# A nanobody against a Pseudomonas DUF1652 protein

The target was a DUF1652 domain-containing protein from Pseudomonas.

Target sequence: MALNHSEIERLFAKHMPICSCQAKSHDDGTTTLRFTHRDTHDTLTLDAMPDGQLQTERSIQRLCLTLEGEFTSLLARRDAPASRHG

Starting nanobody, numbered sequentially like the target: DVQLVESGGGLVQAGGSLGLSCAASGTIPGINSMGWYRQAPGKQREMVATSFFRNAKLYADSAKGRFTISRDNAKNTVYLQMNSLKPEDTAVYYCNYKEYDGYIVVDEYWGQGTQVTVSS

A model of the two together, with the target as the first chain:
């Protein structure tokens, strides 16, 4: 049973709570996911994610594990500008 | 082990375009991703774009709409097309290759980097 957009967004926020998630499905069997960091408001966009990867909570949890490292990169970039000049 | 060779960097005026490529050799069969990170002087390395398995593509906000990642799996080569370049894009760009066991990164490899300089 496929998850709807609200369920997908909720599950990403549950397993990667440092960000919020917006999901948009496409007719080609893929979904675009936009992740926004709750504190810095930096975003990452995941394009063309096959819908088959978004079918279960377990699949979404696994994707969150993969994605967490990329938000560490964004946080480091934000921290460098924030500590700029001072 | 995996070896990464980047090419395509250089000097370009603001508003211009550059294409980067990175070829991987010594790869092991399995699930992997290839991507591009960058590091400007005095800043930490940041992700720019990553091509995940099954052709999903992750973009940082700074790249979305201007940069396009693509991958030729037969050649184990990832590309980054950079359009509408800004001086803020000046950095050393690094190719990255990650090997997965399921969803966990088990090995990670980096290229030597290629300089991109965008003049105003």
């Amino acid at each position: 049973m496929a998850l709807n957009h609200s369920e997908i967004e909720r599950l990403f926020a549950k397993h990667m709570p440092i960000c919020s998630c917006q999901a948009k499905s496409h007719d080609d069997g893929t979904t675009t996911l936009r992740f926004t960091h709750r504190d810095t408001h930096d975003t990452l966009t995941l394009d063309a994610m096959p819908d088959g990867q978004l079918q279960t909570e377990r699949s979404i949890q696994r994707l969150c594990l993969t994605l967490e490292g990329e938000f560490t990169s964004l946080l480091a970039r934000r921290d460098a500008p924030a500590s700029r000049h001072g | 082990d995996v070896q990464l060779v980047e090419s395509g960097g250089g000097l370009v005026q603001a508003g211009g375009s550059l294409g980067l490529s990175c070829a991987a050799s010594g790869t092991i069969p399995g699930i992997n991703s290839m991507g591009w990170y960058r590091q400007a002087p005095g800043k930490q390395r940041e992700m720019v774009a990553t091509s995940f398995f099954r052709n999903a593509k992750l973009y940082a906000d700074s790249a979305k709409g201007r940069f396009t990642i693509s991958r030729d799996n037969a050649k184990n080569t990832v590309y980054l097309q950079m359009n509408s370049l800004k001086p803020e894009d000046t950095a050393v760009y690094y190719c990255n290759y990650k090997e997965y066991d399921g969803y966990i990164v088990v090995d990670e490899y980096w290229g030597q980097g290629t300089q991109v300089t965008v003049s105003s």

All structures and effects described here were predicted by computer and judged at the modelled interface, not measured.

## CDR2 and the target's strand

The first design carried L58Y and ranked far lower than the starting nanobody, which served as the baseline. Leu58, in the binder's CDR2, had rested against the target's strand residues Leu44 and Leu46 and its helix residues Leu67 and Glu70. With tyrosine there, the nanobody could not be placed reliably on the target. A long, rigid ring with a polar tip probably did not fit this largely hydrophobic space between strand and helix.

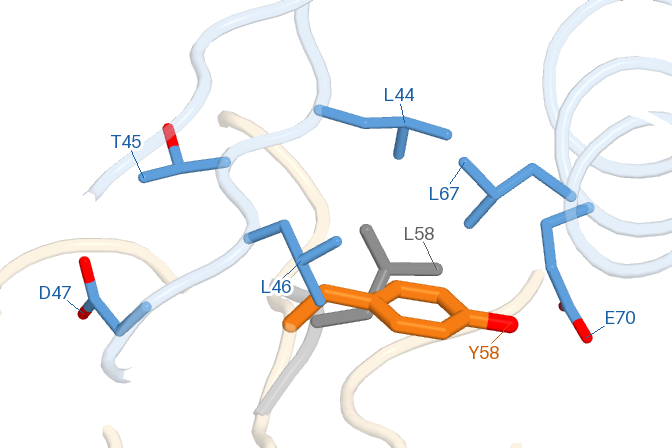
L58Y laid onto the earlier design's pose near target Leu44, Leu46, Leu67 and Glu70, with the old side chain gray, the new one orange and target residues blue. Here and below, any dashes link polar atoms that lie close in one sampled model; the text goes by what most predictions agree on, which may be fewer bonds.

The next design, I31E/F53W, outperformed the baseline in silico. Binder position 31, in CDR1, made no consistent target contact as either isoleucine or glutamate. In CDR2, Phe53 had made none either, whereas the larger Trp53 just grazed the target's Thr66. The binder's Tyr59 also came to lie against target Asp47. The indole's extra reach may have contributed, but neither mutation was tested alone. Both were carried forward in the new baseline.

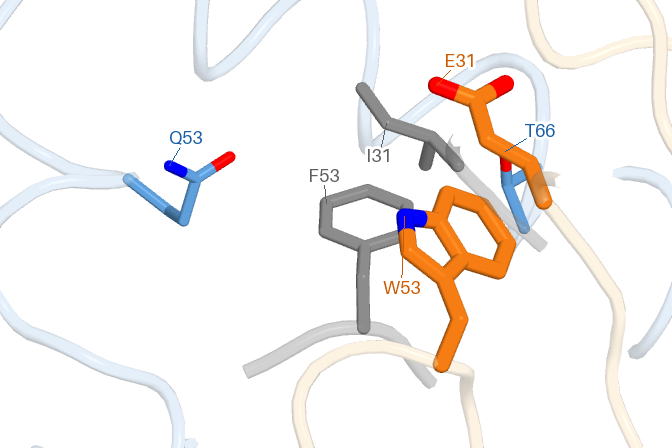
F53W and I31E, shown with target Gln53 and Thr66.

K57T/L58Y made a much poorer predicted binder. In the baseline, the backbone of binder Lys57 hydrogen-bonded to that of target Asp47, while Leu58 lay against target Leu44, Leu46 and Glu70. The variant yielded no trustworthy complex. Since L58Y had been similarly damaging alone, little could be learned about the threonine.

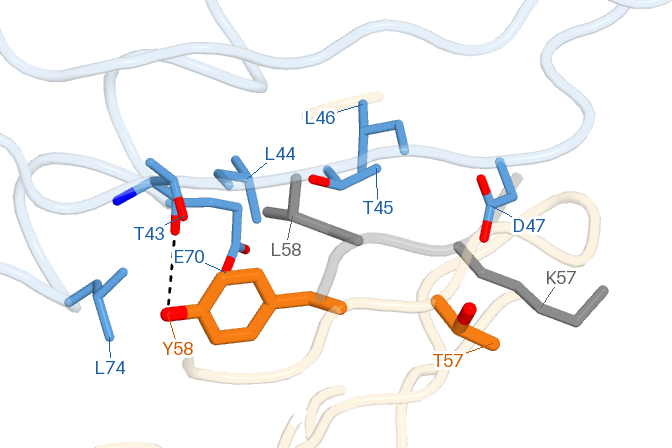
L58Y and K57T, shown with target residues including Leu44, Leu46, Asp47 and Glu70.

Y59W was predicted to be deleterious. The binder's Tyr59 had paired its backbone with target Thr45 and laid its ring against Asp47. Trp59 kept both interactions and added a hydrogen bond to Asp47, and the binder's Asp61 gained a salt bridge with target Arg34. These contacts did not explain the decline, a reminder that adding interactions need not improve a design.

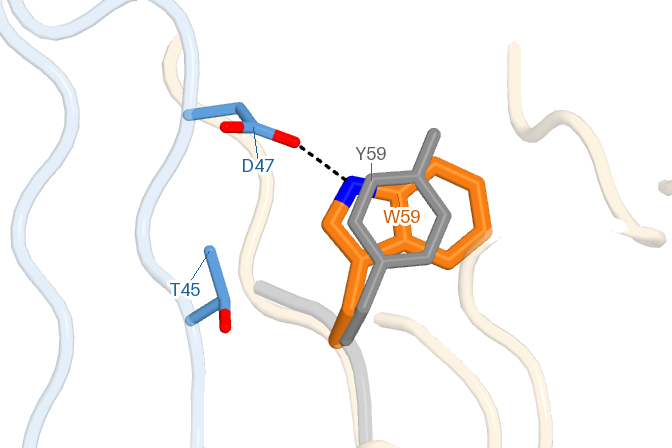
Y59W, shown with target Thr45 and Asp47.

K57R/Y109W ranked about level with the baseline, which was retained. Binder Arg57 preserved lysine's positive charge and the backbone hydrogen bond to target Asp47. In CDR3, Trp109 reached the target's His85, where Tyr109 had had no regular partner, while binder Glu46 stopped packing against target Arg77. The mutations may each have mattered little, or their effects may have cancelled.

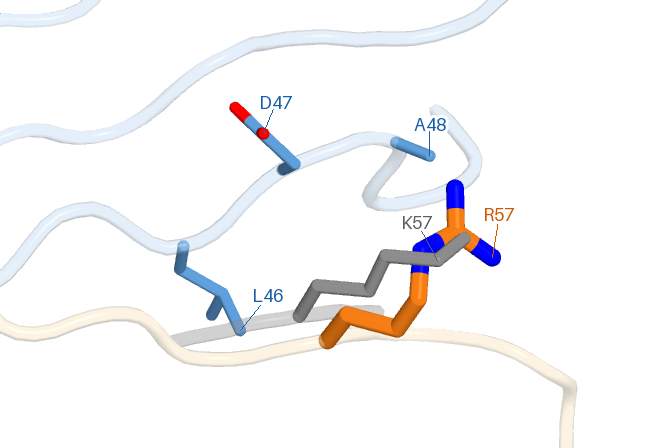
K57R, shown with target Leu46, Asp47 and Ala48.

On its own, K57I was expected to hurt. The backbone bond to target Asp47 survived, and binder Arg45 picked up a contact with target Pro81, but binder Glu46 and Tyr59 lost their packing against target Arg77 and Asp47, respectively. Taken with the arginine design, this suggested that a flexible, basic side chain suited the neighborhood of the acidic Asp47 better than a branched hydrophobic one, although no salt bridge from position 57 was seen.

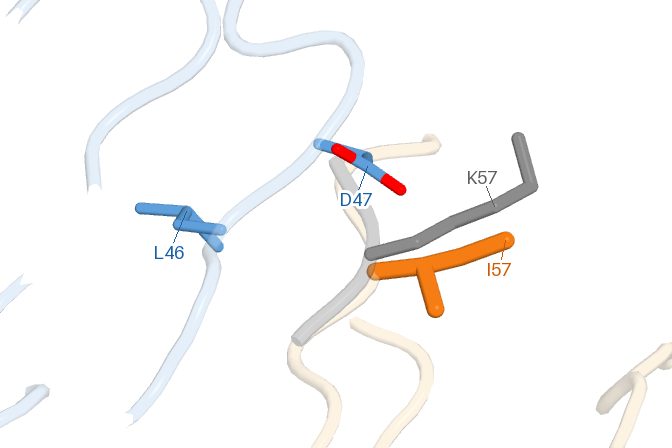
K57I, shown with target Leu46 and Asp47.

## Between the strand and the helix

L58F/K98R underperformed badly in silico. The baseline had Leu58 tucked against target Leu44, Leu46 and Glu70, and its CDR3 residue Lys98 formed a salt bridge with that same glutamate. No dependable binding mode emerged for the variant. Arginine kept the charge needed for a salt bridge, which made the ring at 58 the likelier cause, but this pair could not settle the matter.

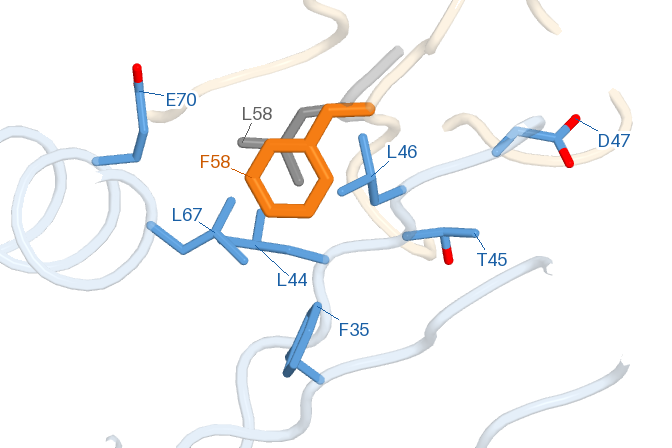
L58F, shown with target residues including Phe35, Leu44, Leu46, Leu67 and Glu70.

R54G/L58F also ranked far below the baseline. Glycine removed the CDR2 side chain that had leaned on target Gln53, and phenylalanine again replaced the leucine between strand and helix. The nanobody's placement became uncertain. Phe58 was common to both of these designs and lacked tyrosine's hydroxyl, so ring size or shape seemed to be the trouble, though the partner mutations could have contributed.

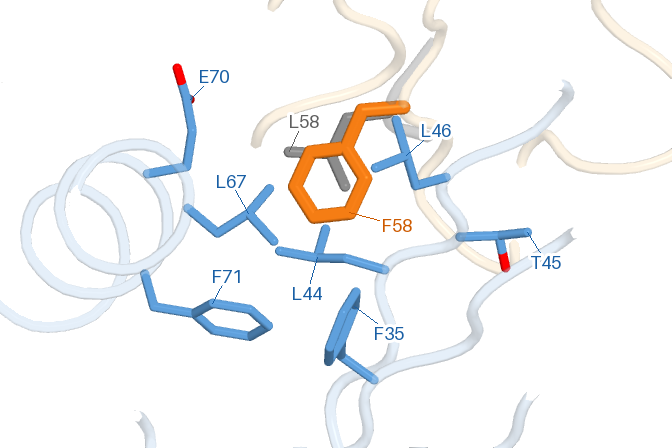
L58F, shown with target residues including Leu44, Leu46, Leu67, Glu70 and Phe71.

The single mutation L58T was predicted to be strongly deleterious. Leucine's contacts with target Leu44, Leu46 and Glu70 gave way to a model with no reliable docking position. Threonine is shorter, polar and branched close to the backbone, so it probably left the hydrophobic space underfilled. With both larger and smaller residues faring poorly, the site appeared to need a close match in shape.

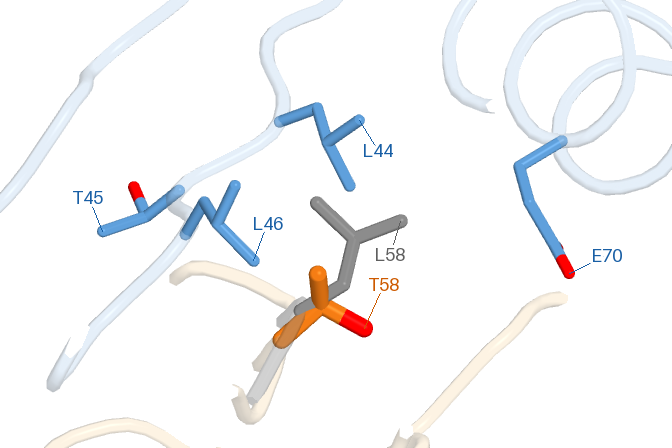
L58T, shown with target Leu44, Thr45, Leu46 and Glu70.

L58T/Y103F was likewise a far poorer predicted binder. In the baseline's CDR3, Tyr103 lay against target Arg62 and hydrogen-bonded through its backbone to Thr66. The variant could not be positioned with any certainty. L58T alone was enough to produce that result, so the effect of removing the Tyr103 hydroxyl remained unknown.

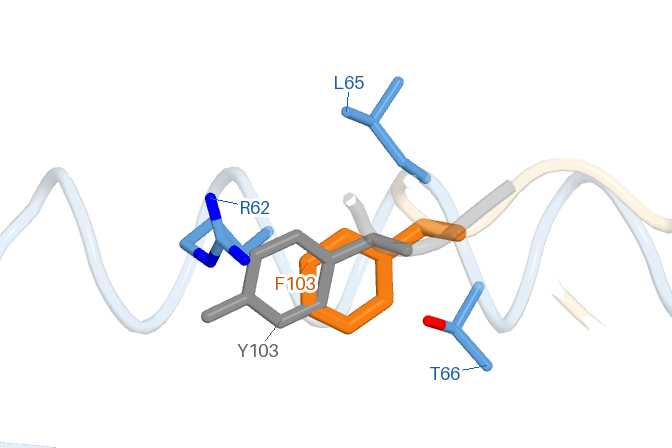
Y103F, shown with target Arg62, Leu65 and Thr66.

## CDR3 and CDR2 along the helix

Y100F/Y103R was predicted to be neutral and was not adopted. Binder Phe100 covered target Thr66 as Tyr100 had, suggesting that the hydroxyl was dispensable. Binder Arg103 kept the packing on target Arg62 and the backbone bond to Thr66, and added a hydrogen bond to Gln53. Its long side chain evidently could stand in for the ring, even beside another arginine. Elsewhere, binder Glu46 and Tyr59 lost their packing against target Arg77 and Asp47. The same losses had accompanied K57I, so they were unlikely to be the whole explanation for that earlier decline.

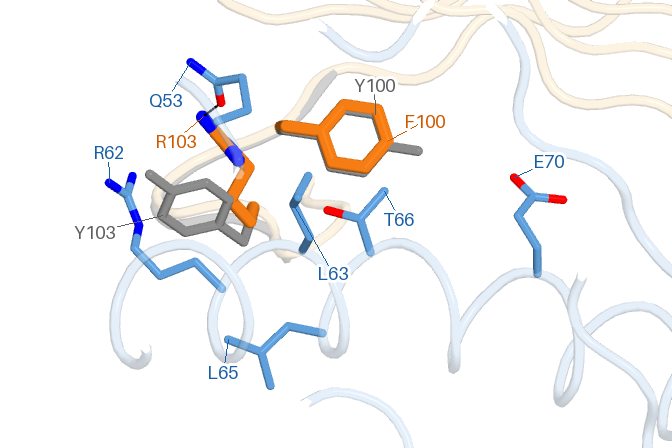
Y103R and Y100F, shown with target residues including Gln53, Arg62, Thr66 and Glu70.

F52N/Y103W was expected to hurt severely. The binder's Phe52, in CDR2, had spanned target Leu46 on the strand and Thr66 on the helix, while Tyr103 met Arg62 and Thr66. No convincing complex was predicted after the change. A small, polar asparagine would be a poor substitute for a ring against leucine, but the bulkier Trp103 might also have interfered.

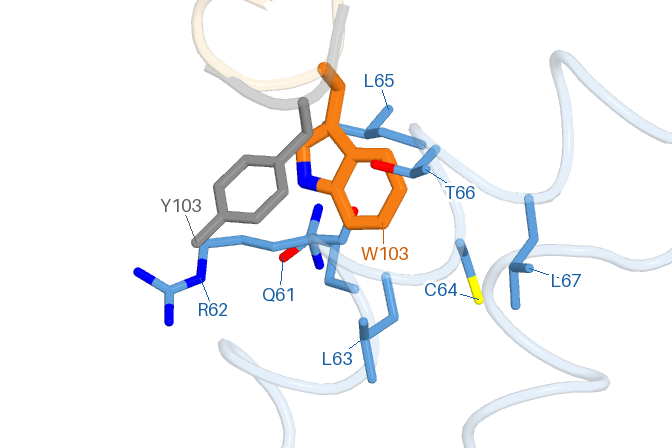
Y103W laid onto the earlier design's pose, with target residues including Arg62, Leu63, Leu65 and Thr66.

Y59W/Y100P ranked much lower than the baseline. Binder Trp59 kept the backbone bond to target Thr45 but no longer packed on Asp47, and Pro100 touched Arg62 as well as tyrosine's old partner, Thr66. Binder Glu31 gained a salt bridge with target Arg62, and Asp61 a hydrogen bond to Thr43. However, binder Lys64 came off target Thr45, and Tyr103 lost its backbone bond to Thr66. Y59W alone had cost less, so proline probably added to the damage, perhaps by constraining the CDR3 backbone.

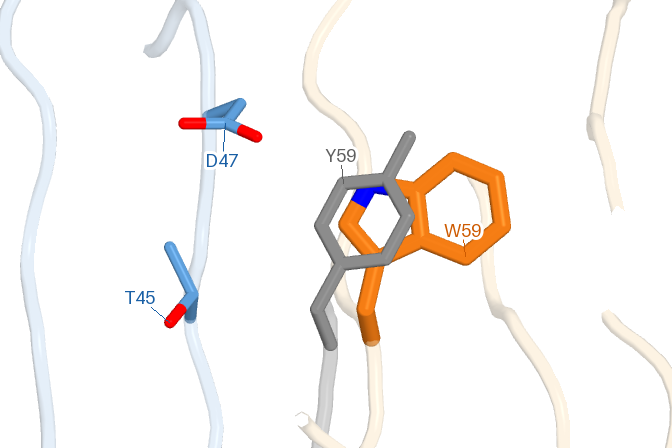
Y59W, shown with target Thr45 and Asp47.

W53L/D107G underperformed the baseline in silico. Binder Leu53 settled against target Met49 and Gln53, replacing tryptophan's light touch on Thr66. Position 107, in CDR3, had no lasting target contact before or after. The contacts offered no clear reason for the drop, which could have come from losing the indole or from glycine loosening the loop.

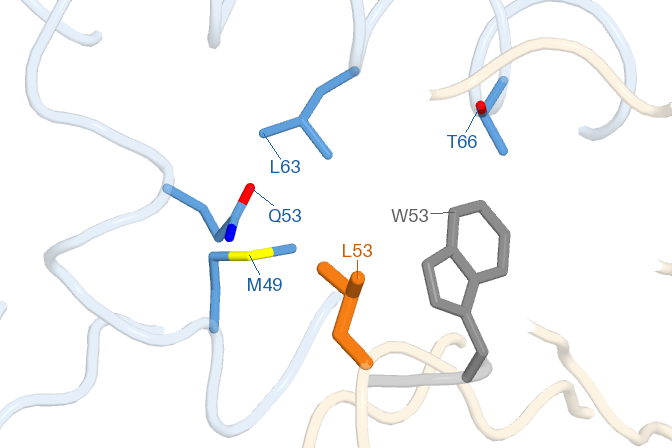
W53L, shown with target Met49, Gln53, Leu63 and Thr66.

## The CDR2 face, from strand to helix

L58Y, now made alone on the I31E/F53W baseline, again gave a much poorer predicted binder. Leucine's fit against target Leu44, Leu46 and Glu70 was replaced by an unreliable placement of the whole nanobody. The mutations already adopted had apparently done nothing to make room for the ring.

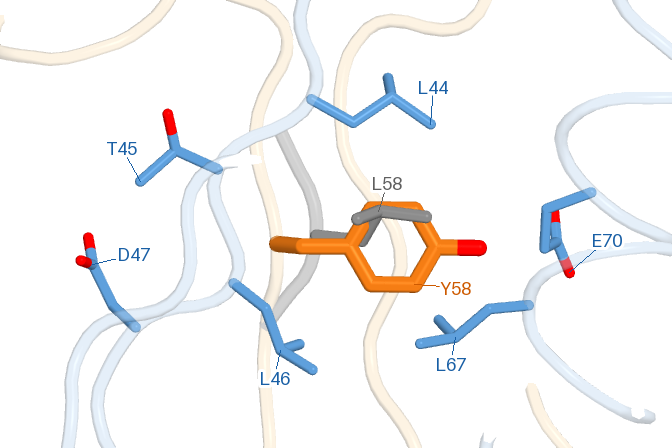
L58Y, shown with target residues including Leu44, Leu46, Leu67 and Glu70.

F52A/Y100R was predicted to be highly deleterious. Binder Ala52 lost phenylalanine's contacts with target Leu46 and Thr66, and Arg100 exchanged packing on Thr66 for a salt bridge with Glu70. The nanobody shifted on the target, with its Trp53 now resting on Thr66 and its framework Tyr37 no longer hydrogen-bonded to Glu70. Both designs that removed Phe52 had fared very poorly, consistent with that ring helping to seat the binder, though each had a second mutation.

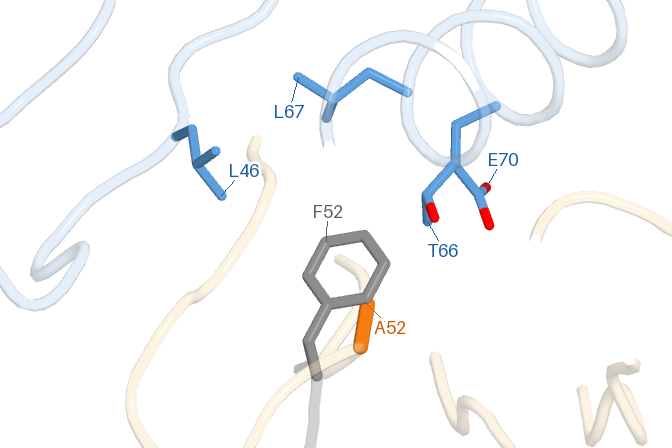
F52A, shown with target Leu46, Thr66, Leu67 and Glu70.

R54L/Y59F ranked higher and became the baseline. Binder Arg54 had packed against target Gln53, whereas Leu54 brushed Met49, Pro50, Gln53 and Leu63, a mostly nonpolar patch that plausibly suited an uncharged side chain. Binder Phe59 kept the backbone bond to target Thr45 and the packing on Asp47, so those interactions did not need the hydroxyl. The gain could not be assigned to either mutation separately.

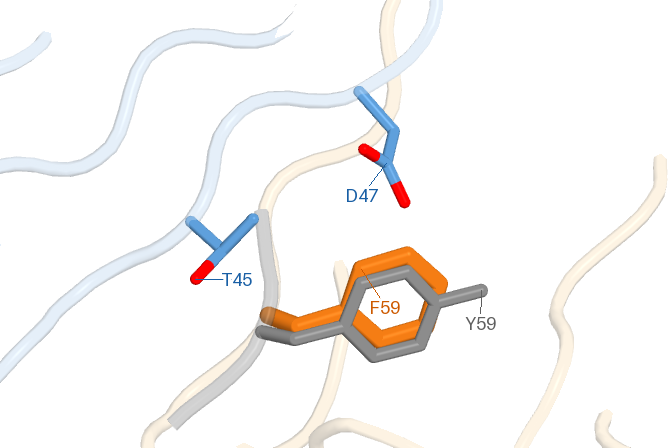
Y59F, shown with target Thr45 and Asp47.

L54Y was expected to help greatly, and it too was adopted. Where leucine had made only glancing contact, the binder's Tyr54 packed against target Met49, Leu63 and Thr66 and hydrogen-bonded to Thr66. The ring probably filled the patch more completely while giving the threonine a polar partner. Binder Tyr103 traded its backbone bond to target Thr66 for packing, and binder Glu46 lost its salt bridge with target Arg77, but the improvement was large despite these losses.

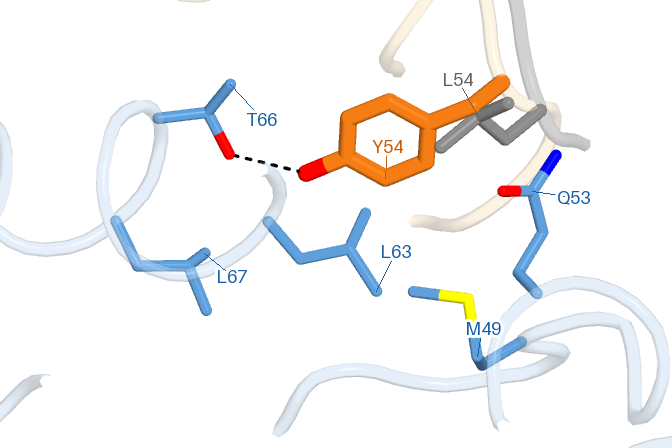
L54Y, shown with target Met49, Gln53, Leu63, Thr66 and Leu67.

## What the target wanted from a binder

The best design carried I31E/F53W/R54Y/Y59F. It ranked far higher than the starting nanobody, and its interface was predicted with confidence.

Final sequence: DVQLVESGGGLVQAGGSLGLSCAASGTIPGENSMGWYRQAPGKQREMVATSFWYNAKLFADSAKGRFTISRDNAKNTVYLQMNSLKPEDTAVYYCNYKEYDGYIVVDEYWGQGTQVTVSS

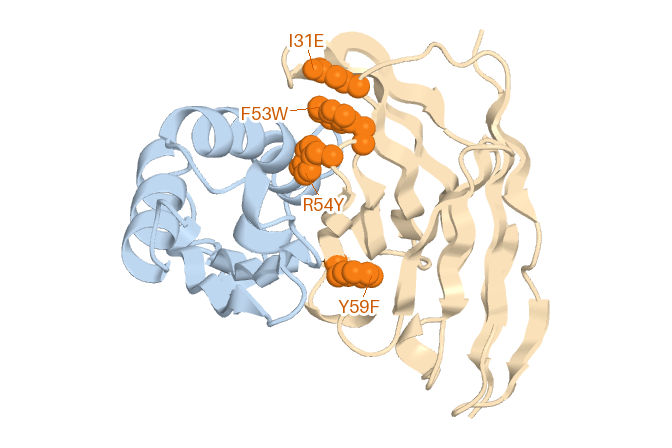
The whole final complex, with the target pale blue, the binder pale orange and side chains that differ from the start as orange spheres.

The predictions favored a binder that paired with the target's strand while filling the hydrophobic surface between that strand and the helix. The backbones of binder residues 57, 59 and 61 bonded to target Asp47, Thr45 and Thr43. Along this stretch, the preferred side chains were a basic residue at 57, leucine at 58, and phenylalanine or tyrosine at 59.

Toward the helix, the models favored aromatic residues at binder positions 52 to 54. The clearest gain came from Tyr54, which offered target Met49, Leu63 and Thr66 both a ring and a hydrogen bond. Binder Tyr37 and Lys98 supplied polar partners for target Glu70. CDR3 appeared more forgiving, accepting phenylalanine at 100 together with arginine at 103.

Above all, the predictions argued against replacing the binder's Leu58 with a ring or with threonine. They also disfavored isoleucine at 57 and tryptophan at 59 and, less certainly because these came in pairs, small residues at 52 and proline at 100.